The target is 2-amino-4-hydroxy-6-hydroxymethyldihydropteridine pyrophosphokinase, a folate biosynthesis enzyme, from Prevotellaceae. Its site spans two helical stretches and nearby loops, and the binder is a nanobody.

Target sequence: MKSKRVKIVIALGSNVDQEAHIQKAKKWLEATFEDMTFGTSLWTEPIGLSSDKFLNTLGVGYTNVNMERTLLAIKNIERKCGRRVAGSRKGIIAVDIDLLLFDSERLHETDWNRGYVKNLLQQLGVSID

Starting nanobody: EVQLVESGGGVVQPGRSLRLSCAASGFTFSRFPMHWVRQAPGKGLEWIGNIGSSGSTNYNPSLKSLVTISRDDSTNTLYLQMNSLRAEDTAIYYCARILIWVDSEPFFDYWGKGTLVTVSS

Computed backbone of the complex, before any changes:
Amino acid sequence: MKSKRVKIVIALGSNVDQEAHIQKAKKWLEATFEDMTFGTSLWTEPIGLSSDKFLNTLGVGYTNVNMERTLLAIKNIERKCGRRVAGSRKGIIAVDIDLLLFDSERLHETDWNRGYVKNLLQQLGVSID
Amino acid sequence: EVQLVESGGGVVQPGRSLRLSCAASGFTFSRFPMHWVRQAPGKGLEWIGNIGSSGSTNYNPSLKSLVTISRDDSTNTLYLQMNSLRAEDTAIYYCARILIWVDSEPFFDYWGKGTLVTVSS
């Protein structure tokens, strides 16, 4: 089996018990992927609601498996951190963990233009080009 | 050149404690998550827990109160402390670098030869 590491960028966001959920997700990500580092956590306002602020961060690291397995690992971490199936608790996000970059492939393209994402990418030294 | 060598196994009585070691070489140990897994006779692999580069740990819920994982980055050594050992803890214990367990198929890039722990009265 040939181990070839691939650069990843991961976005984290939470709007309930935000610091605890973000910290738990960081612990799992650091224990899953090689050399994970995270930017500072940044608060963003929800549209029209102040009581449901999001706490966000980005992580940069490496995966040693393909994209499909990387996404499944991320999904499992969301579940371990208390993520619930949407429907009965709309708008409550224990933690969302999104893969933004896998090698040279960008995912969630619209997120790359958000102000907090640009800030954290610059902080982490990730080229947006 | 990545090498992982487990040690500290042996025969112990039920109720006793045991600390296993995993000596790592051939890579920058401090940058990698590390895992402990075990395999009892005639059984499949069982994940025990992991530890990230920052020292954060996660454990198999069924073992959480019985085990502690630690690392010493200055000596490139991973540890597994096991307490209140039971006969069902008899197994070969392995350390692994990078382990992703999806469905029933684990992926890990390197693991050791293992060290046998036998819990017997």

All structures and binding changes here are computed rather than measured, reflecting how a structure prediction model rates each variant's interface. Numbering is sequential along each chain, not by an antibody scheme, and every mutation is in the binder.

What happens on changing valine 102 to phenylalanine, where the CDR3 valine rests against the target's Leu72? The mutant is a far better predicted binder than the start and becomes the running best. Phe102 still touches Leu72, but its loop's contacts shift. The binder's Leu99, Ile100 and Trp101 gain the target's Val65, Phe33 and Trp28, respectively. Meanwhile its Ile98 and Phe107 leave the target's Asn64 and Val65, and its Glu105 loses a salt bridge to the target's Arg69. A larger hydrophobic side chain may seat the middle of CDR3 better.

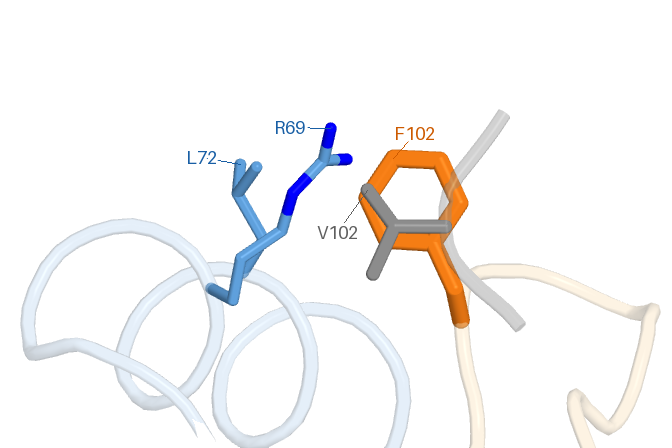
Valine 102 (gray) to phenylalanine (orange), with the target's Arg69 and Leu72 in blue. Here and below, any dashes link polar atoms that lie close in one sampled model; some don't hold up in repeat predictions, and the text doesn't count them.

At the end of CDR3, Tyr110 only grazes the target's Lys2, so what comes of tyrosine 110 to arginine? The result is a much poorer predicted binder, with no reliable placement on the target. So faint a contact does not explain the loss.

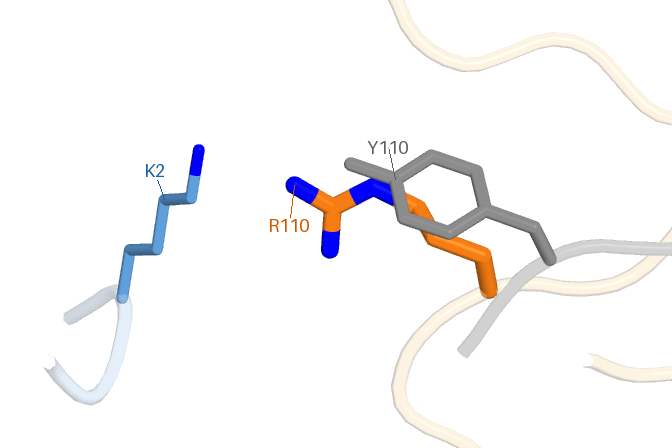
Tyrosine 110 to arginine, with the target's Lys2.

How does tryptophan 101 to phenylalanine fare, given that this CDR3 residue lies against the target's Trp28, Thr32 and Lys80? This mutant is a far poorer predicted binder, and its position on the target is uncertain. An aromatic ring alone is apparently not enough, and phenylalanine's shape may fit badly here.

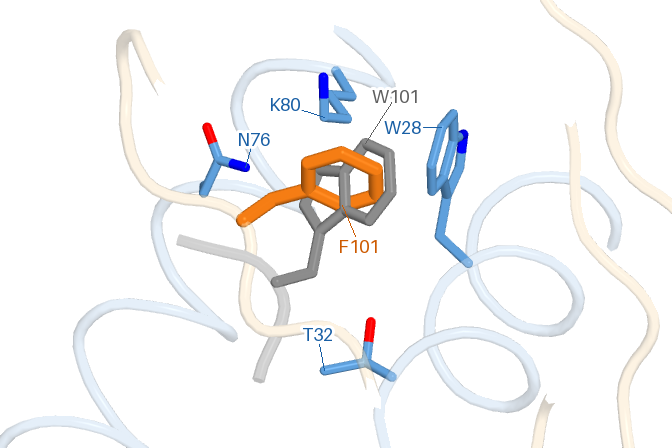
Tryptophan 101 to phenylalanine, with the target's Trp28, Thr32, Asn76 and Lys80.

In CDR1, His35 hydrogen-bonds to the backbone of the target's Ala31. What does histidine 35 to tyrosine do? It gives a better predicted binder, which becomes the running best. Tyr35 keeps the bond, while the binder's Trp101 loses touch with the target's Thr32. The contacts do not explain the gain, though the longer tyrosine may reach the backbone more comfortably.

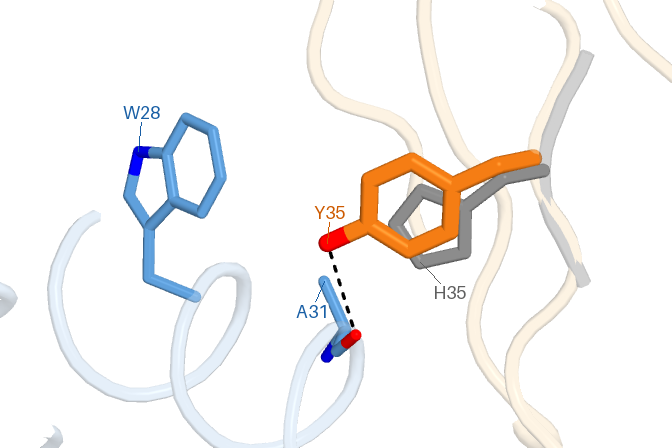
Histidine 35 to tyrosine, with the target's Trp28 and Ala31.

What about proline 33 to histidine, where CDR1 meets the target's Ala31 and Phe33? A much poorer predicted binder results, and no dependable complex emerges. Proline is compact and restrains the backbone, so histidine may crowd the interface or loosen the loop.

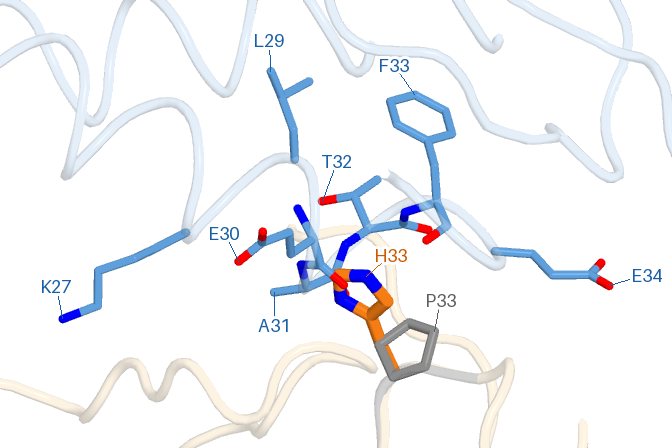
Proline 33 to histidine, laid onto the earlier design's pose, with the target's Ala31, Phe33 and neighbors.

Asp103 in CDR3 bonds through its backbone to the target's Asn76. What follows from aspartate 103 to glutamine? The mutant is about as good a predicted binder, and the running best stands. Gln103 has no consistent target contact, which suggests that this position contributes little.

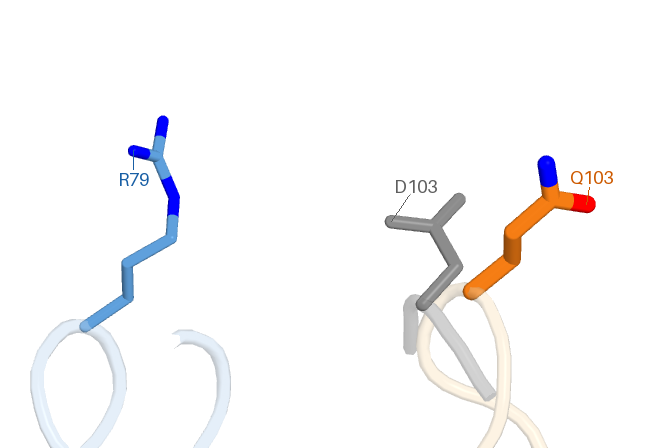
Aspartate 103 to glutamine, with the target's Arg79.

With the binder's Trp101 now against the target's Trp28 and Lys80, what does tryptophan 101 to leucine bring? It makes a comparable predicted binder, so tryptophan stays. Leu101 touches the target's Trp28 and Thr32. The binder's Ser104 gains a hydrogen bond to the target's Lys80, while its Ser56 leaves the target's Lys27. Leucine may adapt to this surface in a way that phenylalanine's flat ring cannot.

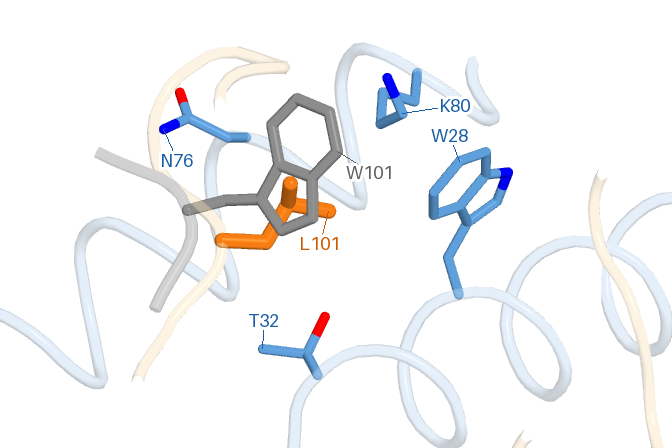
Tryptophan 101 to leucine, with the target's Trp28, Thr32, Asn76 and Lys80.

In CDR2, the backbone of Thr57 hydrogen-bonds to the target's Lys27. What is the effect of threonine 57 to methionine? The mutant is neither a better nor a poorer predicted binder, and is not kept. Met57 makes the same bond, which needs no side-chain atom.

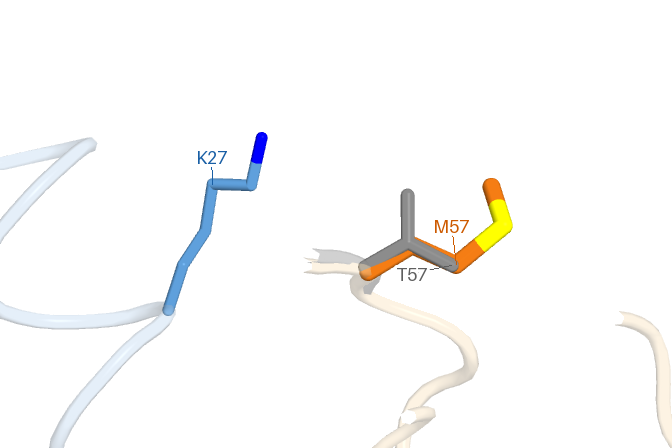
Threonine 57 to methionine, with the target's Lys27.

And threonine 57 to glutamine, which puts a polar amide beside that same backbone bond? Again the mutant is a similar predicted binder, and threonine stays. The bond to the target's Lys27 persists, so the main chain seems to do the work here.

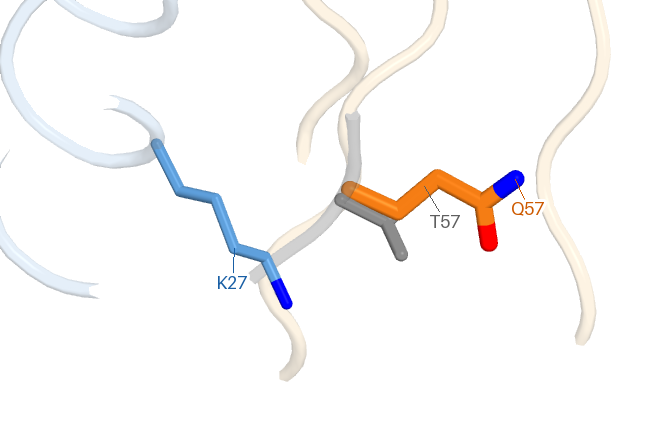
Threonine 57 to glutamine, with the target's Lys27.

What happens with tryptophan 101 to glutamate, replacing the ring that touches the target's Trp28 and Lys80 with an acid? This is a far poorer predicted binder. Glu101 forms a salt bridge with Lys80 but loses Trp28. An exposed charge pair probably cannot repay the nonpolar packing that tryptophan and leucine both provide.

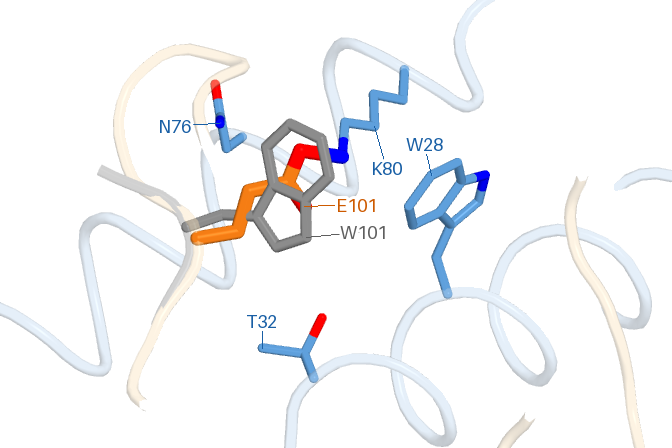
Tryptophan 101 to glutamate, with the target's Trp28, Thr32, Asn76 and Lys80.

Near the start of CDR3, Ile98 just brushes the target's Ala31 and Thr32. How does isoleucine 98 to asparagine turn out? It yields a much poorer predicted binder that cannot be placed with confidence. Those light contacts hardly account for this, but the hydrophobic isoleucine may support the loop's shape.

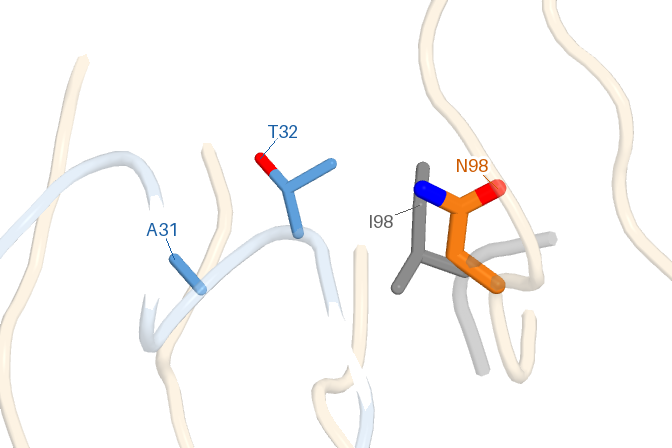
Isoleucine 98 to asparagine, with the target's Ala31 and Thr32.

Ser56 in CDR2 touches the target's Lys27 and hydrogen-bonds to its Glu30. Where does serine 56 to aspartate lead? It leads to a far poorer predicted binder, with no trustworthy bound arrangement. Aspartate lacks serine's hydroxyl donor and probably repels Glu30, despite the lysine nearby.

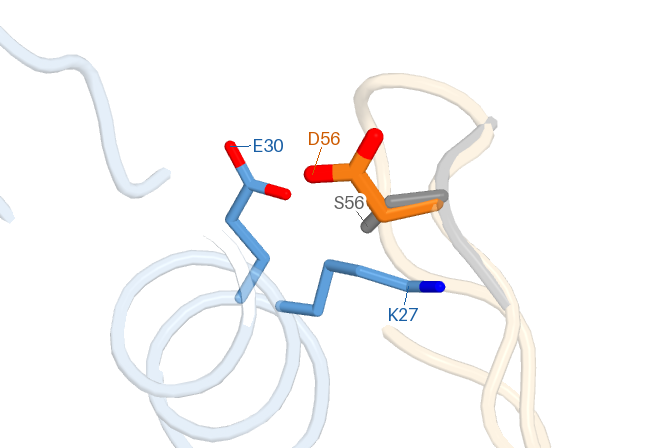
Serine 56 to aspartate, laid onto the earlier design's pose, with the target's Lys27 and Glu30.

Also in CDR2, Asn58 hydrogen-bonds to the target's Lys27 backbone and to its Trp28, against which it also rests. What does asparagine 58 to valine do? The mutant is a much poorer predicted binder. Val58 touches the target's Lys27, Trp28 and Ala31, and the binder's Asn50 gains a bond to the Ala31 backbone. However, the binder's Arg31 and Phe32 lose the target's Asp35 and Glu34. Without the amide's hydrogen bonds, the nanobody may shift enough to lift this part of CDR1 away.

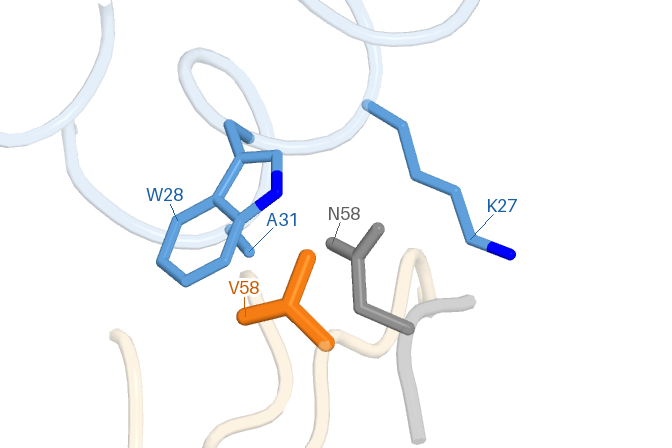
Asparagine 58 to valine, with the target's Lys27, Trp28 and Ala31.

What comes of phenylalanine 102 to isoleucine, where the ring leans on the target's Leu72? A far better predicted binder emerges and becomes the running best. Ile102 touches both Arg69 and Leu72 of the target, and the backbone of the binder's Trp101 gains a hydrogen bond to the target's Asn76. Longer than valine and slimmer than phenylalanine, isoleucine may let the loop settle closer to this helix.

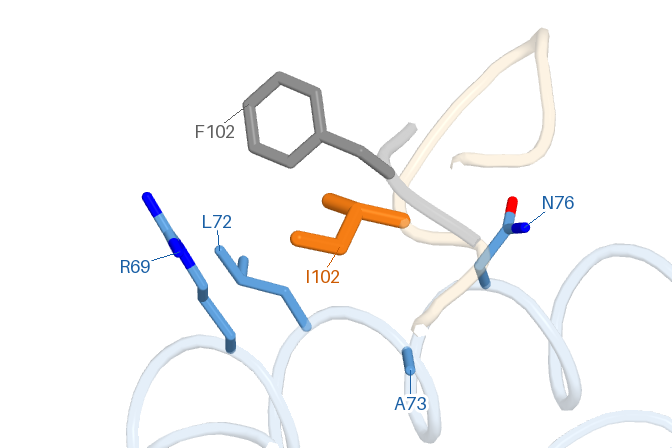
Phenylalanine 102 to isoleucine, with the target's Arg69, Leu72, Ala73 and Asn76.

The binder's Asn58 still bonds to the target's Lys27 backbone and touches its Trp28. What about asparagine 58 to tryptophan? This mutant is a poorer predicted binder. Trp58 spreads over the target's Lys24, Lys27 and Trp28 but lacks the backbone bond. As with valine, added packing seems not to replace that polar anchor.

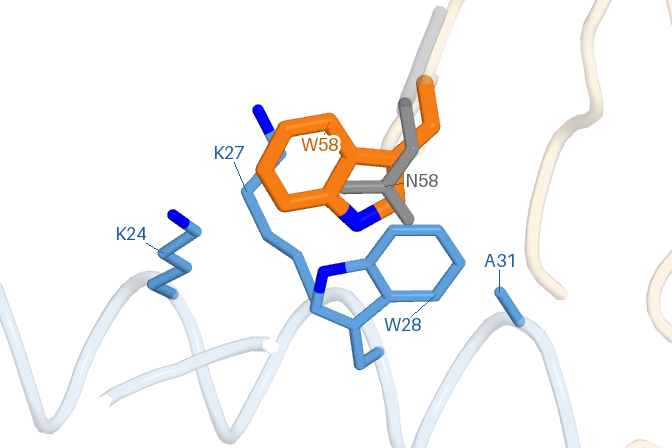
Asparagine 58 to tryptophan, with the target's Lys24, Lys27, Trp28 and Ala31.

Ile100 in CDR3 nestles among the target's Phe33, Val65 and Ala73. What is the result of isoleucine 100 to valine? As a predicted binder the mutant is about level with the running best, which stays. Of those partners Val100 keeps only Val65, so a slightly smaller hydrophobic side chain appears sufficient.

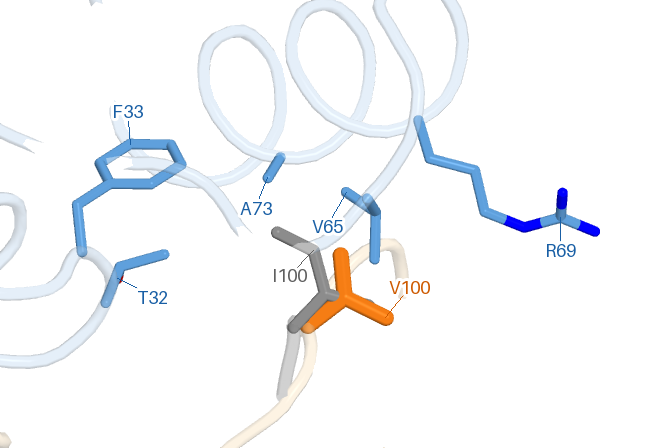
Isoleucine 100 to valine, with the target's Thr32, Phe33, Val65, Arg69 and Ala73.

How does leucine 99 to phenylalanine fare, where CDR3 lies along the target's Asn64 and Val65? It makes a far poorer predicted binder. Phe99 retains only Val65, and the binder's Ile100 loses the target's Phe33. The bulkier ring probably nudges the loop out of place.

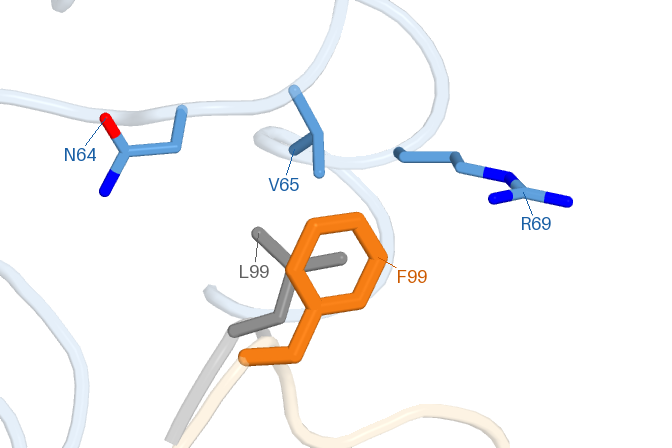
Leucine 99 to phenylalanine, with the target's Asn64, Val65 and Arg69.

The overall best carries histidine 35 to tyrosine and valine 102 to isoleucine. It is a far better predicted binder than the start, with a confidently modelled interface.

Final nanobody: EVQLVESGGGVVQPGRSLRLSCAASGFTFSRFPMYWVRQAPGKGLEWIGNIGSSGSTNYNPSLKSLVTISRDDSTNTLYLQMNSLRAEDTAIYYCARILIWIDSEPFFDYWGKGTLVTVSS

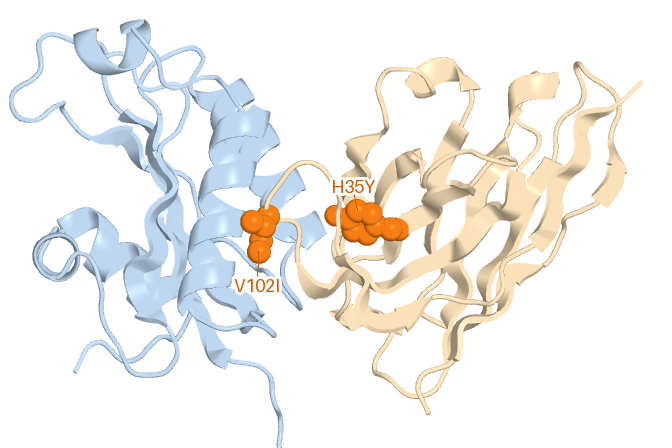
The whole final complex, with the target pale blue, the binder pale orange and the side chains that differ from the start as orange spheres.

The predictions favor a binder with a closely fitted hydrophobic run in CDR3. That means leucine at 99 against the target's Asn64 and Val65, isoleucine or valine at 100 on its Val65, tryptophan or leucine at 101 on its Trp28, and isoleucine at 102 against its Arg69 and Leu72. Along the other helix they favor hydrogen bonds from the binder's Tyr35 and Asn58 to the target's Ala31 and Lys27 backbones, and from the binder's Ser56 to the target's Glu30, with the binder's compact Pro33 alongside. Binder positions 57 and 103 tolerate the substitutions tried, whereas Ile98 and Tyr110 are best kept despite their scant contact.

The predictions argue against phenylalanine at binder positions 99 and 101, acids at 56 and 101, histidine at 33, and trading the hydrogen bonding at 58 for more packing.